# Design review: a nanobody against a SnoaL-like domain-containing protein

The binder covers a surface of this SnoaL-like domain-containing protein that is built mostly from β-strands and mixes aromatic and aliphatic side chains with polar and charged ones.

Target sequence: MDIEHVADFYRSLGKHNLGAVKELYHPNVVFEDPAHRLEGNGVLYAYFESLYQNVQQCNFHIHESHQFGDTGFIVWTMSLKHPKLNRAREVKVDGVSQISFEDNKVKHHRDYFDLGSMLYEQIPVLGLLIKKIKSGLGQ

Starting nanobody: EVQLVESGGGLVQPGGSLTLSCAASGFSLDINLVAWYRQAPGKKRELVAFITKGDITDYMDSVKGRFTISRDNAKNSVYLQMNSLRAEDTAVYYCAAADPSYKLGSWGQGTLVTVSS

In silico complex, binder last:
């Protein structure tokens, strides 16, 4: 598995292919941003499932993919429509994912958001989605 | 021939500053993501900072506000300005970039930074 396999998953990501999360991500994956951390590919699957249940649209445009040994980067723009974001209009979030591989699977995934391109009201809704996933898993 | 050369490492006292540089030959850095990594003895290599093709930058939490990554396309070089250095910043520092002409990324040989009184 390499960074292009991860990039291809995100290019085609949708409600119908979420099963690939458990094939792509290590069972003990750590998936994080500066404010949030998800551990385990089951928790990650639930996060993606909840995201796609609650959005009208969530697509990724991949600008760059780079691999350096067992680590790599994906530079992307996420296009999101959610009823409670931007009056249900499209929201674009630019970001960078740092990926580390172990046992031929993604073991660590950290997102860096370009907050300069994000509207202020959109950040809390993303945080609420993560919080709901953690609460729903008996936390 | 594709090469990355790191330089600017050395011995510095706590609170001091160093500027690391990463110069490329045989390919262009201005169309690449460039990352600085470091490896201390007995530790795994860790990401320090990156700059994307689109000049998006970010840093590991422990160096935010102290380190600045920048690009100089005229010199085909990327720099890491390191201020307020601490003993825990002691490591070999590596730059990495993908050569657009090749499928594999390129690494430099590293430059040693020692922060000690």
């Amino acid at each position: 598995m390499d960074i292009e396999h991860v990039a291809d998953f995100y290019r085609s990501l949708g409600k119908h292919n979420l099963g690939a999360v458990k094939e792509l991500y290590h069972p003990n994956v750590v998936f994080e941003d500066p404010a949030h951390r998800l551990e385990g590919n089951g928790v990650l699957y639930a996060y993606f499932e909840s995201l796609y249940q609650n959005v009208q649209q969530c697509n990724f445009h991949i600008h760059e993919s780079h691999q350096f040994g067992d680590t790599g980067f994906i530079v992307w723009t996420m296009s999101l429509k959610h009823p409670k974001l931007n009056r249900a209009r499209e929201v674009k979030v630019d970001g960078v994912s740092q990926i580390s591989f172990e046992d031929n699977k993604v073991k660590h995934h950290r997102d860096y958001f370009d907050l300069g391109s994000m509207l202020y009201e959109q950040i809390p809704v993303l945080g609420l989605l993560i919080k709901k996933i953690k609460s729903g898993l008996g936390q | 021939e594709v090469q990355l050369v790191e330089s600017g490492g050395g011995l510095v006292q706590p609170g001091g500053s160093l500027t690391l540089s990463c110069a490329a030959s045989g390919f262009s850095l201005d169309i690449n993501l460039v990352a600085w990594y470091r490896q201390a003895p007995g530790k795994k290599r860790e990401l320090v900072a990156f700059i994307t093709k689109g000049d998006i930058t970010d840093y590991m939490d422990s160096v935010k506000g102290r380190f600045t990554i920048s690009r100089d396309n005229a010199k085909n070089s990327v720099y890491l300005q390191m201020n307020s250095l601490r003993a825990e910043d002691t490591a070999v520092y590596y730059c990495a970039a993908a050569d657009p002409s090749y499928k594999l990324g390129s690494w430099g040989q590293g430059t040693l930074v020692t922060v000690s009184s």

However plausible, the structures and binding effects described here are computed, not measured. Numbering runs sequentially along each chain and follows no antibody scheme. Each candidate is built on the current lead, initially the starting nanobody, and compared with it.

## T52I

In our computational screen, T52I is predicted to weaken binding greatly. In the binder's CDR2, T52 rests against target V75, whereas the mutant cannot be placed reliably on the target. Isoleucine replaces a hydroxyl with extra hydrocarbon, so crowding is one possible cause. T52 stays.

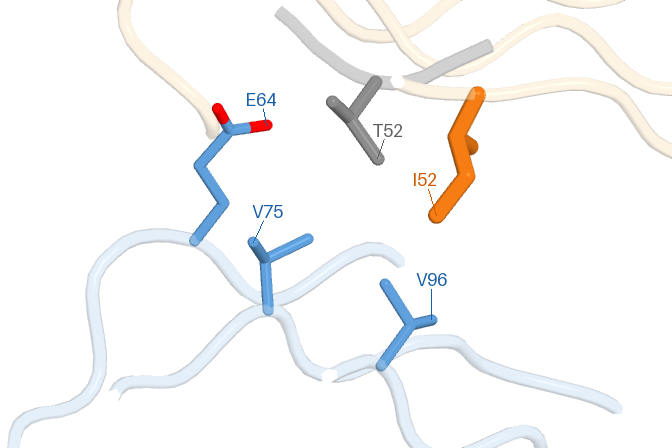
T52I, with the old side chain in gray, the new one in orange, and target E64, V75 and V96 in blue. In every panel, a dashed line is a polar contact in that particular model; the description keeps to bonds found in a majority of the models.

## Y102Q

Incorporating Y102Q is expected to boost affinity. Neither side chain at this CDR3 position keeps a steady contact with the target, so the benefit is probably indirect. Binder K44 gains a salt bridge to target E102, and binder L104 meets target Q67. Against that, binder T52 leaves target V75, and binder K64 approaches the similarly charged target R110. Y102Q is carried forward.

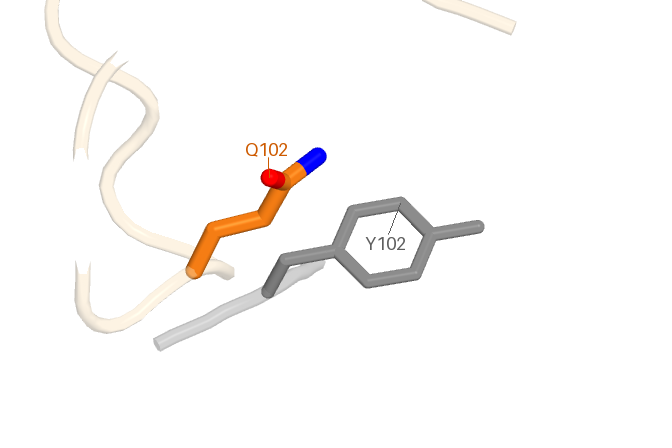
Y102Q, with no target residue near enough to draw.

## L33K

After L33K, the binder is predicted to hold the target far more loosely than the current lead does. L33, in CDR1, lies against the rings of target H66, F68 and F73. The lysine variant yields no dependable complex, plausibly because burying a charge among those rings is costly. L33 stays.

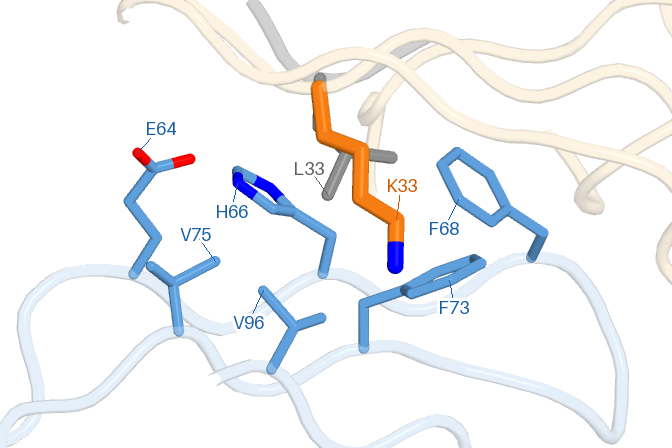
L33K laid onto the earlier design's pose, near target H66, F68 and F73.

## L33N

L33N, when placed in the current lead, shifts predicted binding sharply for the worse. No trustworthy binding arrangement emerges. Asparagine is close to leucine in size, which suggests that a polar amide is a poor substitute for hydrocarbon against the target's aromatic patch. The mutation is dropped.

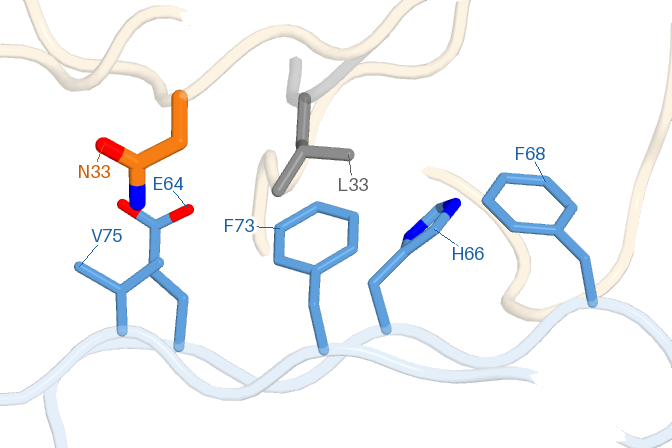
L33N beside target H66, F68 and F73.

## L104E

Here is the call for L104E: predicted binding is up. Leucine at this CDR3 position touches target Q67. Glutamate keeps that contact, reaches target F68 and hydrogen-bonds to the backbone of target G69, while binder Y37 also settles against F68. The carboxylate probably helps by pairing with a loop backbone, which leucine cannot do. The current lead now carries Y102Q/L104E.

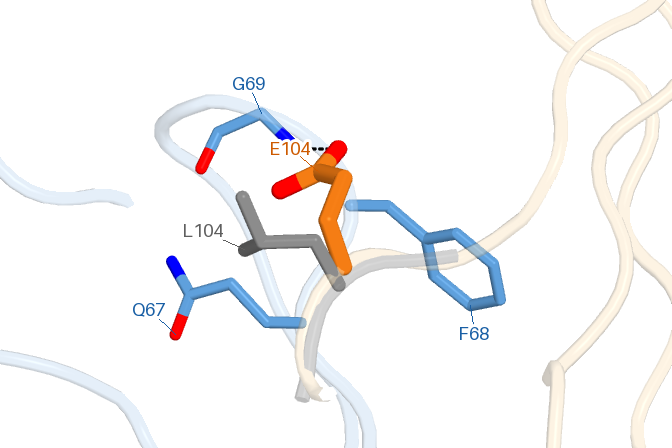
L104E beside target Q67, F68 and G69.

## F50W/D58I/E104W

Our screen predicts that F50W/D58I/E104W weakens binding severely. In the current lead, binder F50 covers target F73, V96 and Y112, binder D58 leans on Y112, and binder E104 bonds to the target's G69 backbone. The candidate adds two bulky indoles, removes two carboxylates and has no reliable bound position. The loss cannot be assigned to any one mutation, and none is kept.

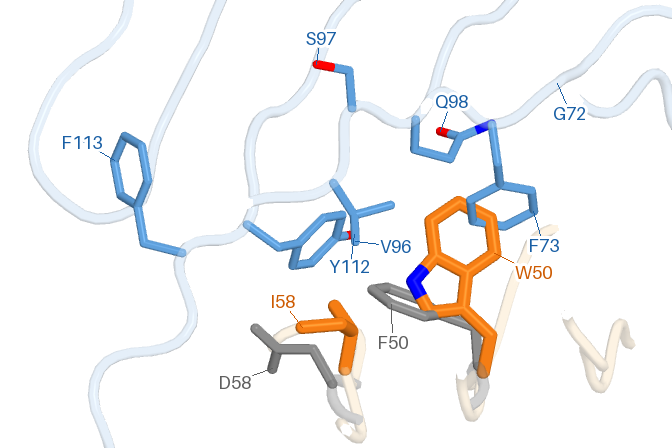
F50W and D58I laid onto the earlier design's pose, near target F73, V96, Q98 and Y112.

## K103N

Incorporating K103N is expected to reduce affinity. The CDR3 lysine forms a salt bridge with target D2, while the shorter, neutral asparagine only grazes target Q67. Binder E104 also loses contact with target F68. The missing charge pair is a likely explanation, and K103 is retained.

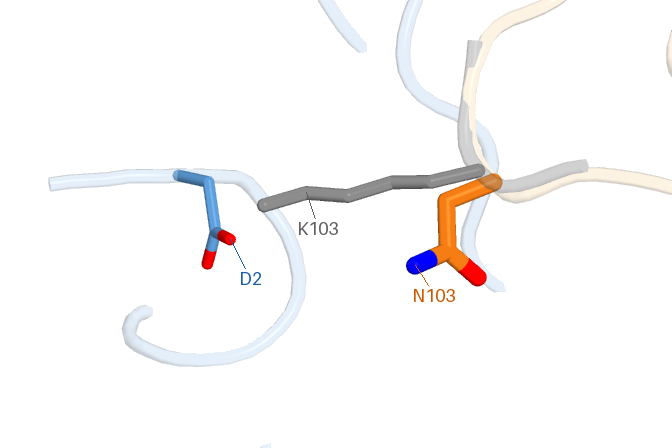
K103N with target D2.

## L33W

With L33W, the modelled grip on the target is much looser than the current lead's. Tryptophan still touches target H66 and F73 and extends to V75 and V96, but gives up F68. Reaching more residues does not help here, perhaps because the rigid indole fits poorly in the space leucine fills. L33 stays.

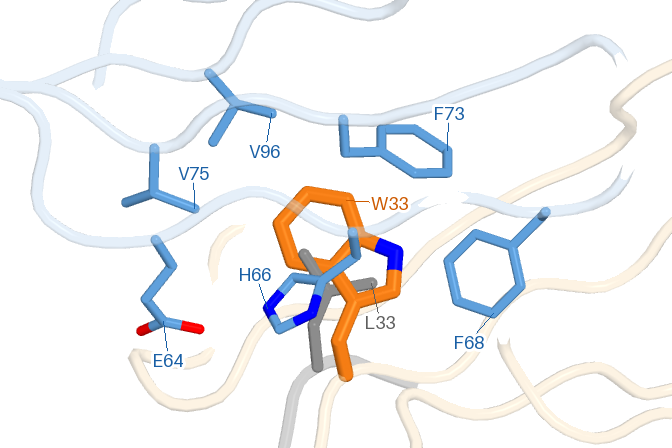
L33W among target H66, F68, F73, V75 and V96.

## L33Y

Placed in the current lead, L33Y causes a large unfavorable shift in computed binding. Tyrosine keeps target F68 and F73, loses H66 and hydrogen-bonds to Q98, and the binder moves on the surface. Binder N32, I56 and D58 gain interactions with target E64, Y112 and R110, respectively, but binder A35, L47 and F50 all leave target F73. Accommodating the ring appears to cost more than the new contacts return, and it is dropped.

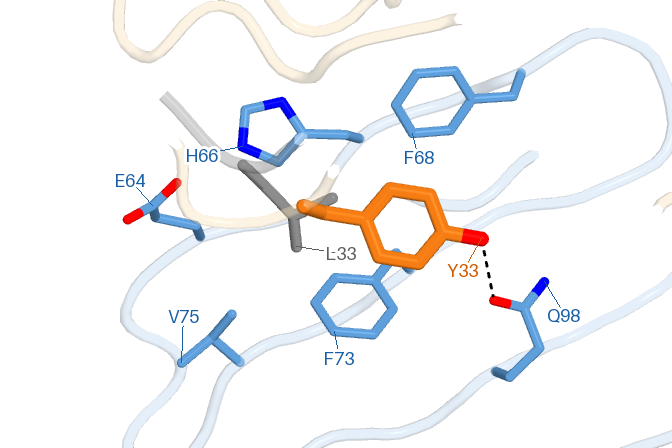
L33Y with target H66, F68, F73 and Q98.

## L33N on Y102Q/L104E

The call for L33N, now with L104E present: predicted binding is far down. Leucine's contacts with target H66, F68 and F73 again give way to an uncertain complex. The CDR3 glutamate evidently cannot compensate, and the current lead stands.

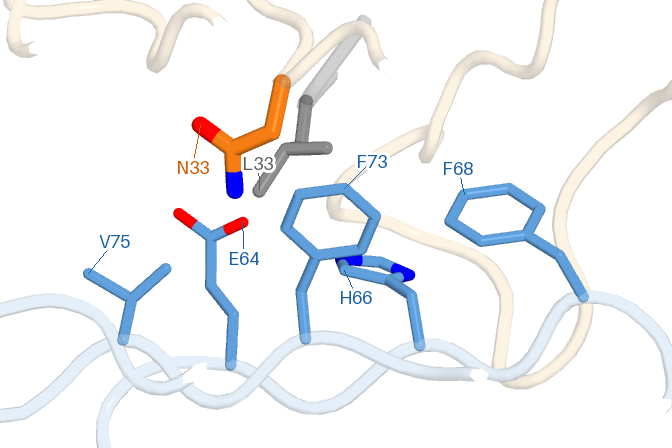
L33N near target E64, H66, F68, F73 and V75.

## T52A

In the screen, T52A is predicted to weaken binding greatly. Threonine and alanine both just brush target V96, so local contacts do not explain the result. Elsewhere, binder L33 loses target H66, binder A35 loses target F73, and binder Y37 loses its hydrogen bond to target T71. New contacts, from the L33 backbone to target E64 and from binder I56 to target D94 and G95, apparently fall short. The mutation is set aside.

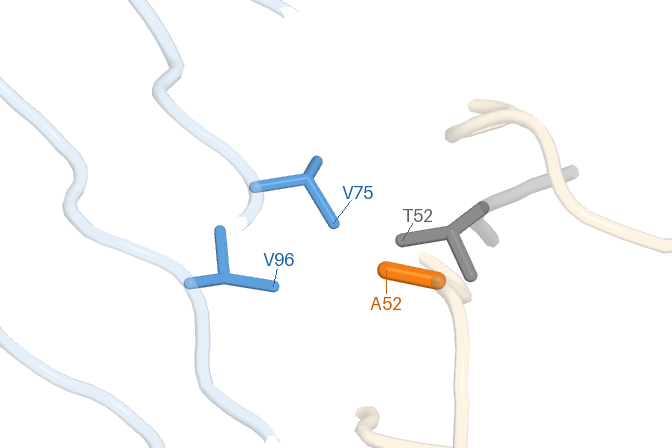
T52A beside target V75 and V96.

## A35I/K53R/Y59L

Incorporating A35I/K53R/Y59L is expected to cut affinity sharply. In CDR1, I35 adds target F68 to alanine's contact with F73. In CDR2, R53 loses lysine's contact with target E64, and L59 loses tyrosine's faint touch on target Y112. Binder I56 gains target D94, but framework Y37 leaves target F68 and T71, and framework L47 leaves target Q98. That disturbed framework packing may matter, though no mutation is isolated. All three are dropped.

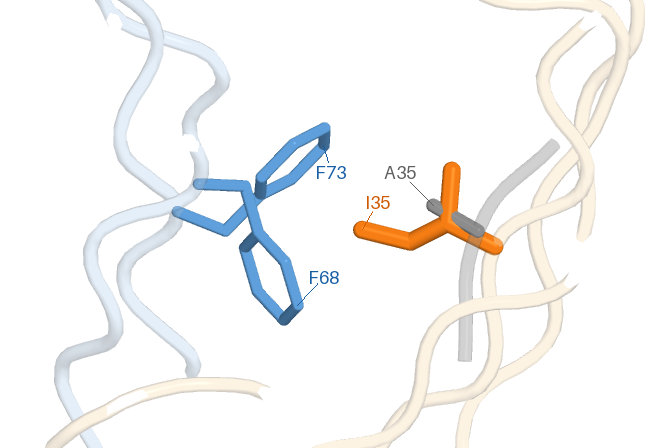
A35I beside target F68 and F73.

## N32S/L33V/T52A

After N32S/L33V/T52A, the binder is predicted to hold the target more tightly than the current lead does. Binder S32 hydrogen-bonds to target E64, where asparagine has no stable partner. V33 keeps target F68 and F73 while releasing H66, and A52 now sits against target V96.

The rest of CDR2 adjusts too: K53 meets target V75, I56 meets target Y112, and D58 forms a salt bridge with target R110. Binder A35 and L47 lose target F73, and binder F50 loses target V96. Three smaller side chains may let the loops settle differently. Since T52A alone fares badly, its accompanying mutations evidently matter, although their shares are unknown. All three join the current lead.

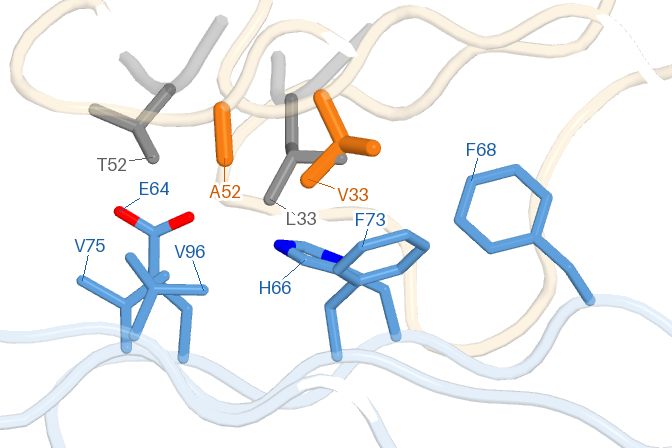
L33V and T52A with target E64, H66, F68, F73, V75 and V96.

## A97V

A97V, when placed in the current lead, shifts predicted binding unfavorably. Either side chain at this CDR3 position only skims target F68. Binder V33 loses F68, however, even as binder L47 regains target F73 and binder K103 pairs with target D2. The added bulk may disturb packing around F68 indirectly. A97 stays.

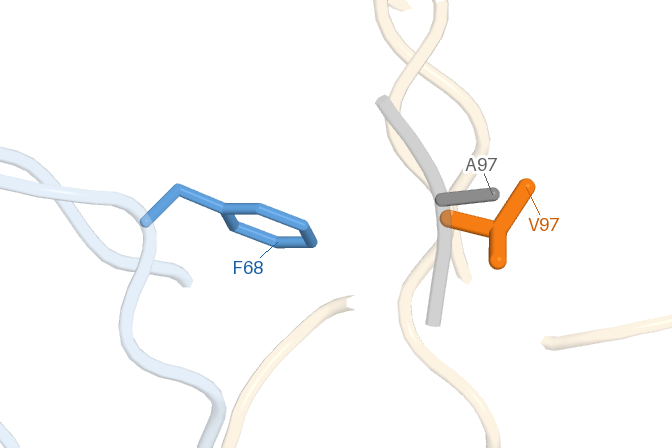
A97V beside target F68.

## D58N

Here is the call for D58N: computed binding is down. Asparagine preserves the packing and hydrogen bond with target Y112 but loses the salt bridge to target R110, which points to the charge as the useful feature. Binder S32 and K53 also lose their bonds to target E64, and binder A52 leaves target V96. Restored contacts, of binder V33 with target H66 and binder A35 and L47 with target F73, seem insufficient. D58 stays.

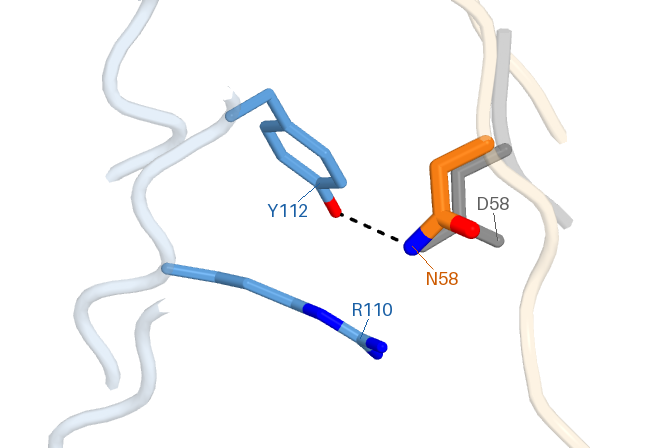
D58N with target R110 and Y112.

## The overall lead: N32S/L33V/T52A/Y102Q/L104E

The best design in the series is predicted to bind far better than the start, and its interface is modelled with confidence.

Its sequence: EVQLVESGGGLVQPGGSLTLSCAASGFSLDISVVAWYRQAPGKKRELVAFIAKGDITDYMDSVKGRFTISRDNAKNSVYLQMNSLRAEDTAVYYCAAADPSQKEGSWGQGTLVTVSS

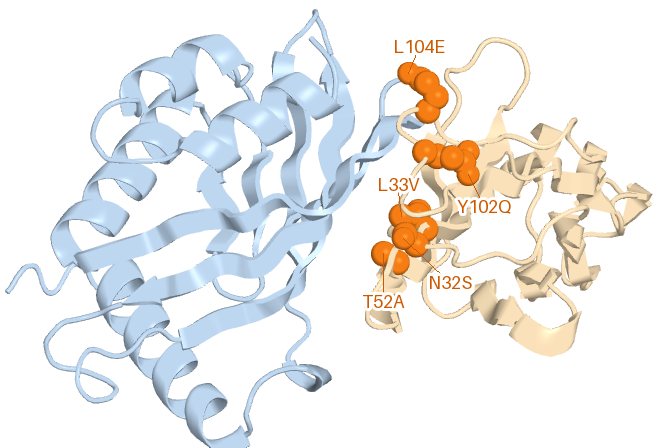
The whole final complex, with the target in pale blue, the binder in pale orange, and side chains that differ from the start as orange spheres.

## What this target wants from a binder

The predictions favor compact, nonpolar packing on target F68 and F73. Binder position 33 suits leucine, or valine alongside S32 and A52. Binder Y37, A96, A98 and W107 also cover F68, while binder F50 spans target F73, Q98 and Y112.

Around that patch, they favor matched polar groups: an acid at binder 58 for target R110, lysine at binder 103 for target D2 or, in the best design, E4, and glutamate over leucine at binder 104, beside target Q67. The best design also engages target E64 through binder S32 and K53, and its CDR3 backbone hydrogen-bonds to target H66 and Q67. Glutamine is preferred to tyrosine at binder 102, for unclear reasons.

In the binder, the predictions disfavor lysine, asparagine or large aromatics at 33, extra bulk at 52 or 97, and neutral amides at 58 or 103. Alanine at 52 is favored only in combination with S32 and V33, so those three are best carried together.